The target is a DUF982 domain-containing protein from Rhizobiaceae.

Target sequence: MASVITILFSSRWRRSVNVGTDDLLSLQIRGPADAIRHMRENFRCKSGPTYWHAFELCHAAVRGELQTEFARAPFVAACAEDDAVARGG

Starting nanobody, numbered sequentially along the chain: EVQLVESGGGLVQTGDSLRLSCAASGSISVIDVMAWFRQAPGKQRELVARVDVFGIITYADFAKVRFTISRDTAKQTVYLQMSSLRPEDTAVYYCAVVWRSRNYWGQGTQVTVSS

All structures and effects on binding described here come from computational prediction, not laboratory measurement.

## Mutant 1: D52N, V97S, N103D

The nanobody's Asp52, in CDR2, rests on the target's Leu27. In CDR3, Val97 grazes target Leu25, while Asn103 lies against it and hydrogen-bonds to Thr21. The predicted effect of mutating all three is negative, so the starting design remains the baseline.

Asn52 and Ser97 keep the old contacts, and Asp103 adds hydrogen bonds to the backbone of target Thr21 and Asp22. The contacts do not explain the setback.

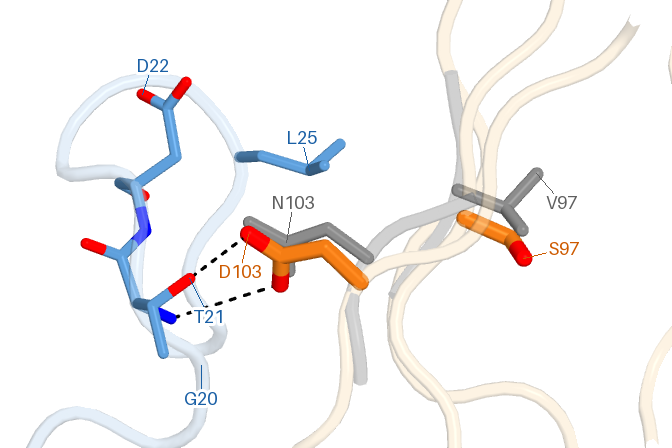
N103D and V97S near target Thr21, Asp22 and Leu25, with old side chains in gray, new ones in orange and target residues in blue. Dashes in these pictures mark polar contacts in a single prediction; the discussion ignores those that don't recur across predictions.

## Mutant 2: V30S, D52N, N103R

Alongside Asp52 and Asn103, this mutant changes CDR1's Val30, whose backbone hydrogen-bonds to target Asn42. The predicted effect is strongly negative.

Arg103 forms a salt bridge with target Asp22 and Ser30 bonds to Arg37, but the nanobody's Ser29 and position 30 both lose their bonds to Asn42. The new pairings may come at the cost of the overall fit, though no single mutation can be blamed.

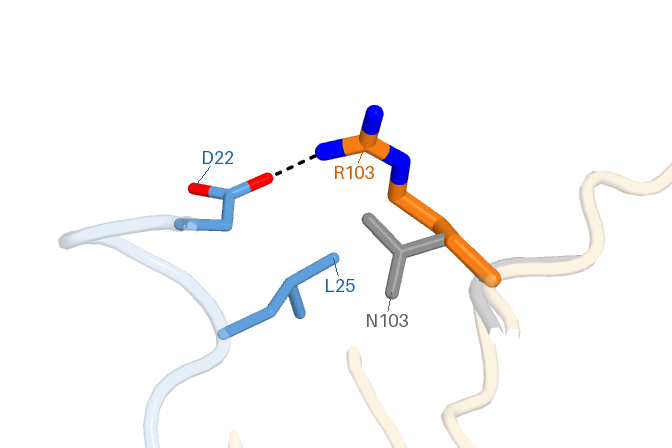
N103R beside target Asp22 and Leu25, with the old binder laid onto the new pose.

## Mutant 3: F54N, W99L, S101H

Phe54 in CDR2 sits against the target's Leu27, Ile29, Asp34 and Arg37. In CDR3, Trp99 brushes target Asn42, and Ser101 skims Val19 and its surroundings. Together, the mutations have a large negative predicted effect.

The model cannot place this mutant reliably. Losing the broad Phe54 ring is a plausible cause, but the other mutations may contribute.

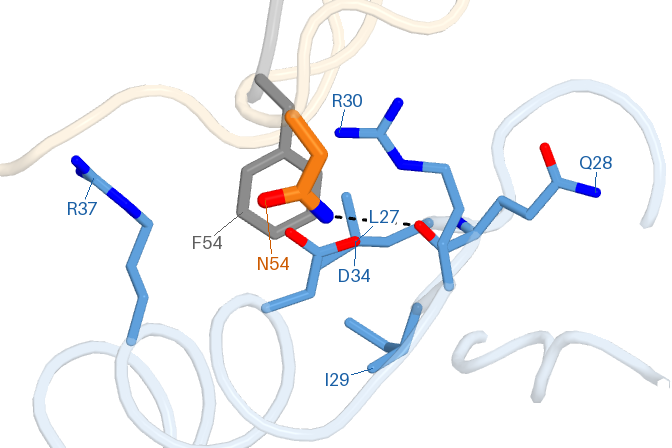
F54N with target Leu27, Ile29, Asp34 and Arg37.

## Mutant 4: D32Y

Asp32 in CDR1 touches target Leu27 and hydrogen-bonds to Asn42. With tyrosine here, the predicted effect is sharply negative.

No dependable binding arrangement emerges. A rigid ring may be too bulky for this spot, and it cannot reproduce a carboxylate's hydrogen bonding.

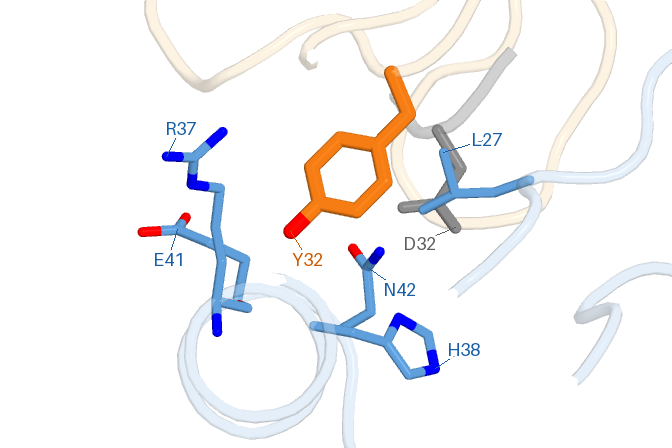
D32Y among target Leu27, His38 and Asn42.

## Mutant 5: D32E

The same aspartate, between target Leu27 and Asn42, grows by one carbon. The predicted effect is positive, and D32E enters the baseline.

Glu32 keeps the hydrogen bond and now also lies against target His38 and Asn42, while the nanobody's Val33 picks up Leu25. The extra reach probably lets the acid settle more snugly, even though the nanobody's Ser29 and Arg100 lose bonds to Asn42.

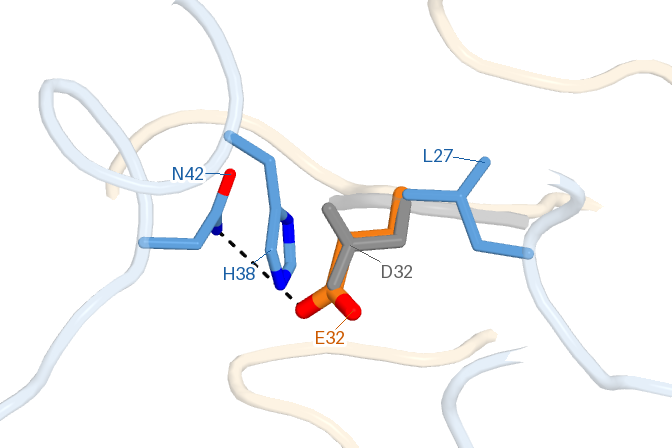
D32E with target Leu27, His38 and Asn42.

## Mutant 6: V33Q

Val33 in CDR1 contacts both Leu25 and Leu27 of the target. Glutamine has a strongly negative predicted effect.

The complex can no longer be modelled with confidence. A compact, greasy side chain likely suits these leucines better than a longer amide that needs polar partners.

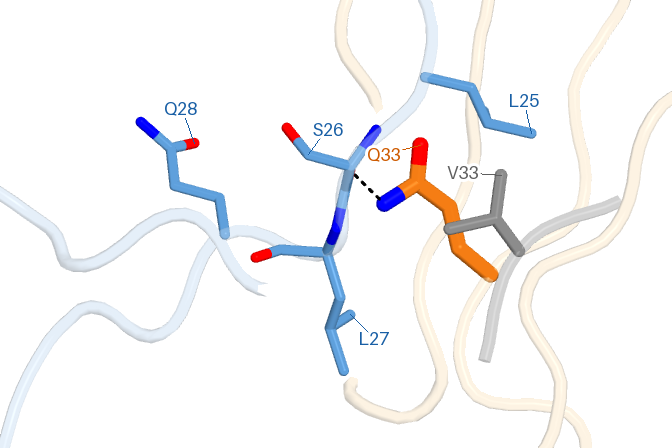
V33Q beside target Leu25 and Leu27.

## Mutant 7: R50H

Arg50 in CDR2 hydrogen-bonds to the backbone of target Leu24 and Ser26. For histidine, the predicted effect is heavily negative.

His50 touches target Leu25 but makes neither bond. Despite a few gains elsewhere, the nanobody's Ala96, Asn103 and Trp105 all lose Leu25. Arginine's long reach and multiple donors appear to hold this target loop in position.

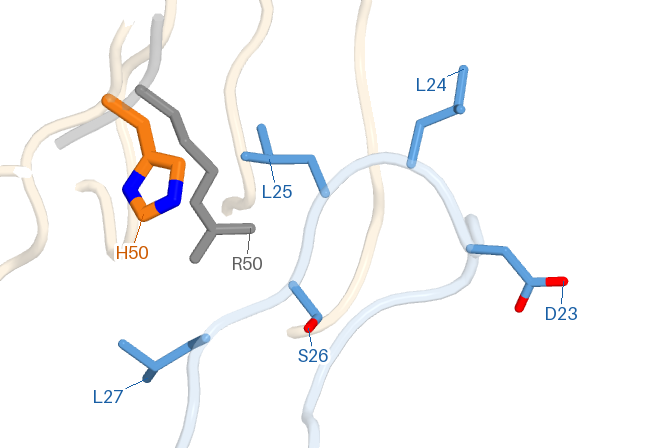
R50H next to target Leu24, Leu25 and Ser26.

## Mutant 8: V30I, I56T, W99K

In the baseline, Val30 touches target Glu41 and bonds to Asn42 through its backbone. Ile56 in CDR2 rests on target Arg30, and Trp99 just reaches Asn42. The combined predicted effect is negative by a wide margin.

Thr56 retains its contact, but Ile30 only skims target Arg37 and Glu41, and Lys99 finds no lasting partner. The lost backbone bond may matter, although the three mutations cannot be separated.

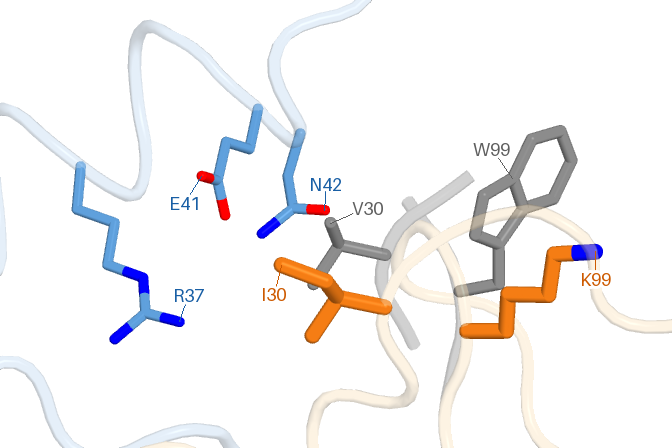
V30I and W99K near target Arg37, Glu41 and Asn42.

## Mutant 9: S101R

Ser101 in CDR3 makes only glancing contact with target Val19 and Thr21. Arginine brings a positive predicted effect and is carried forward.

Arg101 nestles against the target's Val19, His38, Phe43 and Cys79. It hydrogen-bonds to His38 and the Asn42 backbone, and forms salt bridges with Asp82 and Asp83. Filling this pocket with a long chain and a charged tip seems to outweigh repulsion from nearby target Arg44.

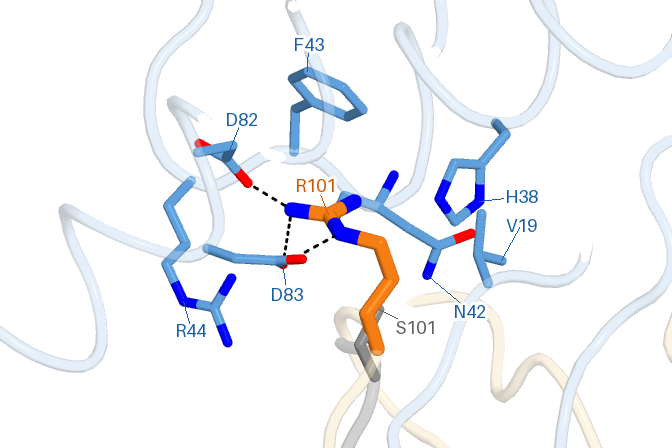
S101R among target Val19, His38, Asn42, Phe43, Asp82 and Asp83.

## Mutant 10: R101F

Phenylalanine replaces the arginine that pairs with target Asp82 and Asp83. The predicted effect is severely negative.

The model settles on no trustworthy complex. The ring supplies bulk but neither charge nor hydrogen bonds, which this pocket probably needs.

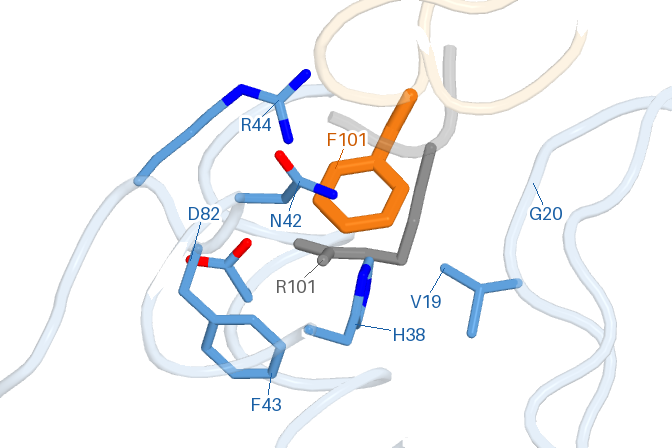
R101F with target Val19, His38, Phe43 and Asp82.

## Mutant 11: R101K

Lysine preserves the charge of Arg101, which meets both target aspartates and bonds to His38 and Asn42. Its predicted effect is strongly negative.

Lys101 keeps both salt bridges and touches target Val19, but loses the bonds to His38 and Asn42 and most of the close fit. The nanobody's Glu32 also lets go of Asn42. Charge alone seems insufficient without arginine's flat, donor-rich guanidinium group.

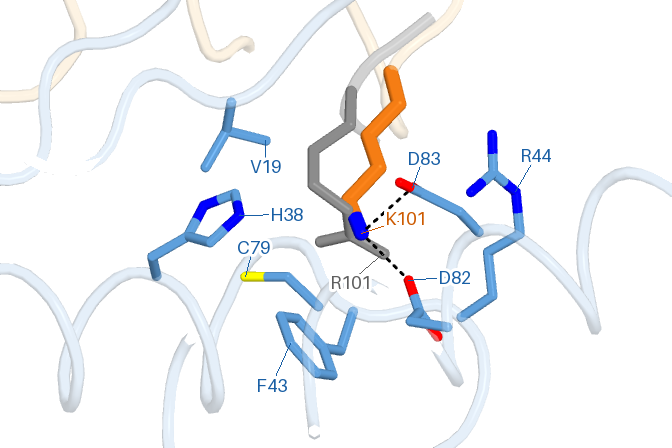
R101K with target Val19, His38, Asp82 and Asp83.

## Mutant 12: F54G

This mutation strips away the ring covering target Leu27, Ile29, Asp34 and Arg37. A large negative effect is predicted.

Gly54 holds no consistent contact with the target. Because it changes alone, this is good evidence that the ring matters, probably by burying the hydrophobic surface of Leu27 and Ile29.

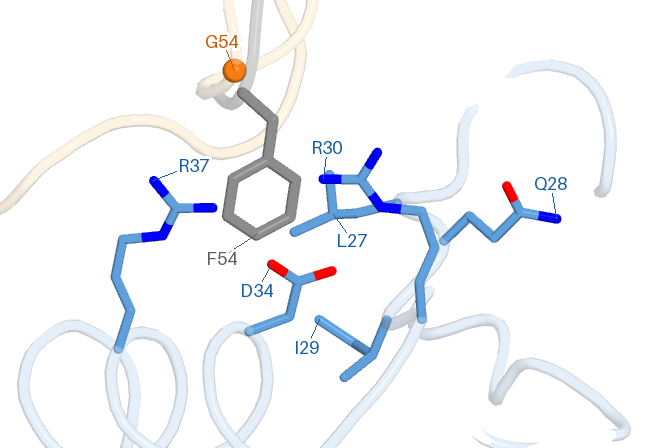
F54G facing target Leu27, Ile29, Asp34 and Arg37.

## Mutant 13: V30I, V53T, V98M

Three nanobody valines change: Val30 by target Glu41 and Asn42, Val53 of CDR2 on Leu27, and Val98 of CDR3 on Leu25. The predicted effect is positive, and all three mutations join the baseline.

Ile30 keeps the backbone bond to target Asn42, so isoleucine does not necessarily break it. Thr53 stays on Leu27 and bonds to Arg37 through both side chain and backbone. Met98 stretches across target Val19, Leu25, Ser26 and Leu27. Added hydrogen bonding and broader hydrophobic cover could both help, but neither is tested alone.

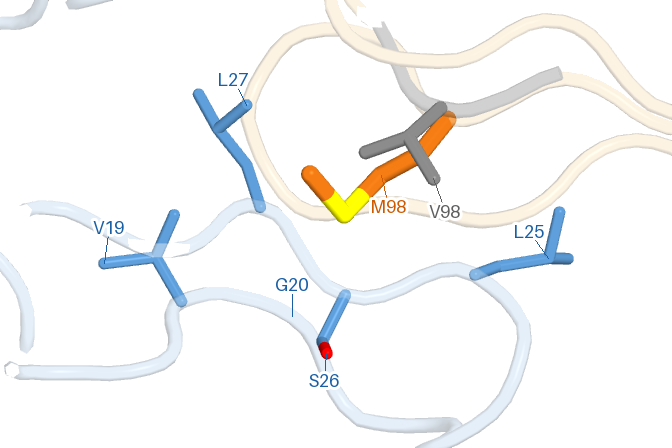
V98M against target Val19, Leu25, Ser26 and Leu27.

## Mutant 14: A35L

Ala35 in CDR1 lies at the fringe of target Leu25. Enlarging it to leucine has a markedly negative predicted effect.

Leu35 reaches target Leu24 and Leu25, but the nanobody's framework Phe37 loses both. Glu32 also trades its bond to target Asn42 for one to His38. The larger side chain probably crowds an already fitted surface, and new polar contacts elsewhere do not compensate.

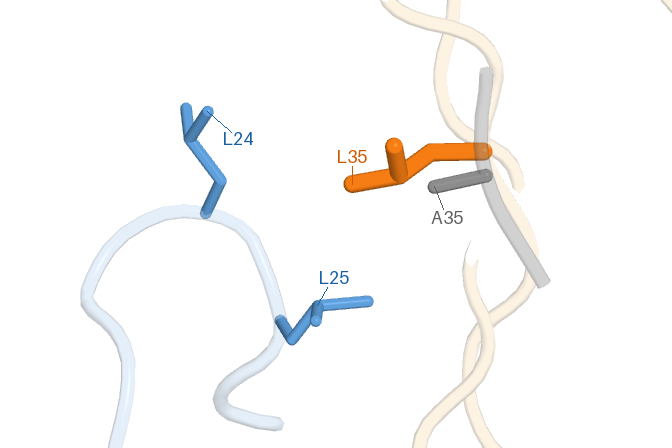
A35L beside target Leu24 and Leu25.

## Mutant 15: S29K

Ser29 in CDR1 now hydrogen-bonds to the backbone of target Glu41. With lysine, the predicted effect is roughly neutral, and the baseline keeps serine.

Lys29 makes no persistent contact, even with that glutamate nearby. The serine's bond apparently contributes little.

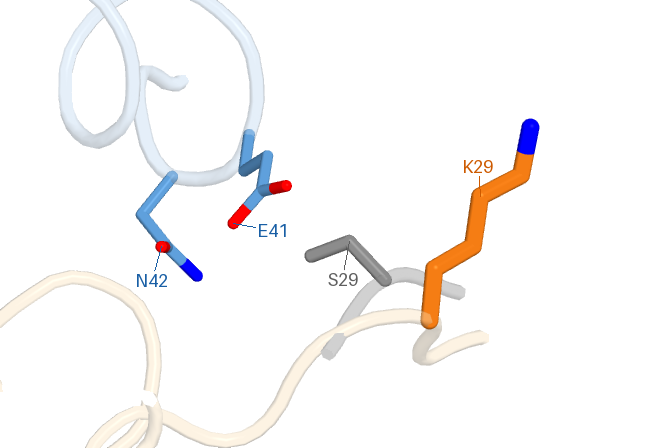
S29K near target Glu41 and Asn42.

## Mutant 16: R101F

R101F returns on the updated baseline, where Arg101 still engages target His38, Asn42, Asp82 and Asp83. The predicted effect is negative, so arginine stays.

This time the ring settles against target Val19, Cys79 and Asp83, but the salt bridges and hydrogen bonds are gone, as is the bond from the nanobody's Glu32 to Asn42. Hydrophobic contact appears unable to replace that network.

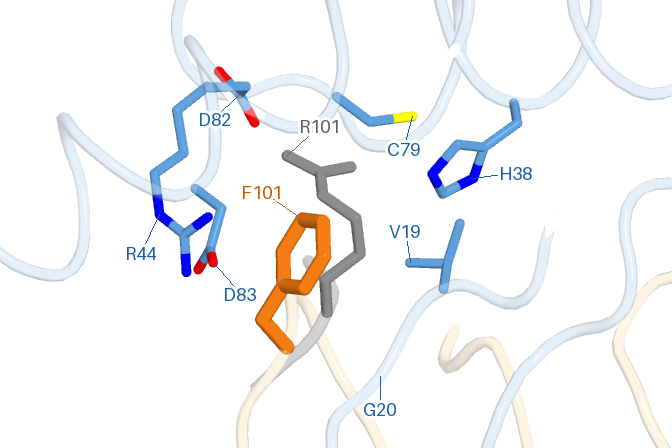
R101F among target Val19, Cys79, Asp82 and Asp83.

## What the target wants

The best design is mutant 13, carrying V30I, D32E, V53T, V98M and S101R. Its interface is modelled confidently, and its predicted binding is far better than that of the starting nanobody.

Final sequence: EVQLVESGGGLVQTGDSLRLSCAASGSISIIEVMAWFRQAPGKQRELVARVDTFGIITYADFAKVRFTISRDTAKQTVYLQMSSLRPEDTAVYYCAVMWRRRNYWGQGTQVTVSS

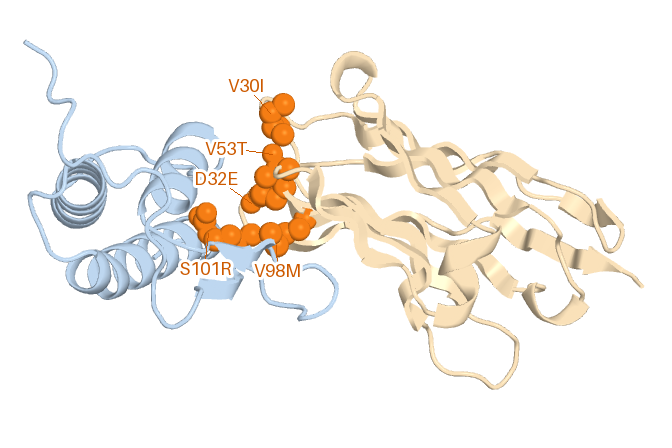
The final complex, with the target in pale blue, the binder in pale orange and side chains that differ from the start as orange spheres.

The predictions favor hydrophobic cover over the target's Leu24, Leu25, Leu27 and Ile29, supplied by the nanobody's Val33, Phe37, Phe54 and Met98. Position 35 does better small, leaving room for Phe37.

Around that patch, they favor polar side chains with the right reach: Arg50 for the target's Leu24 and Ser26 backbone, Glu32 for Asn42, and Arg101 for the pocket bounded by His38, Asp82 and Asp83. Thr53 adds bonds to target Arg37, though its benefit, like that of Ile30 and Met98, is seen only in combination.

The changes to avoid, according to the model, are bulky residues at nanobody positions 32 and 35, glutamine at 33, removal of the ring at 54, and substitutes for the arginines at 50 and 101, even lysine at the latter. A new contact is not expected to pay if it displaces the ones that carry the interface.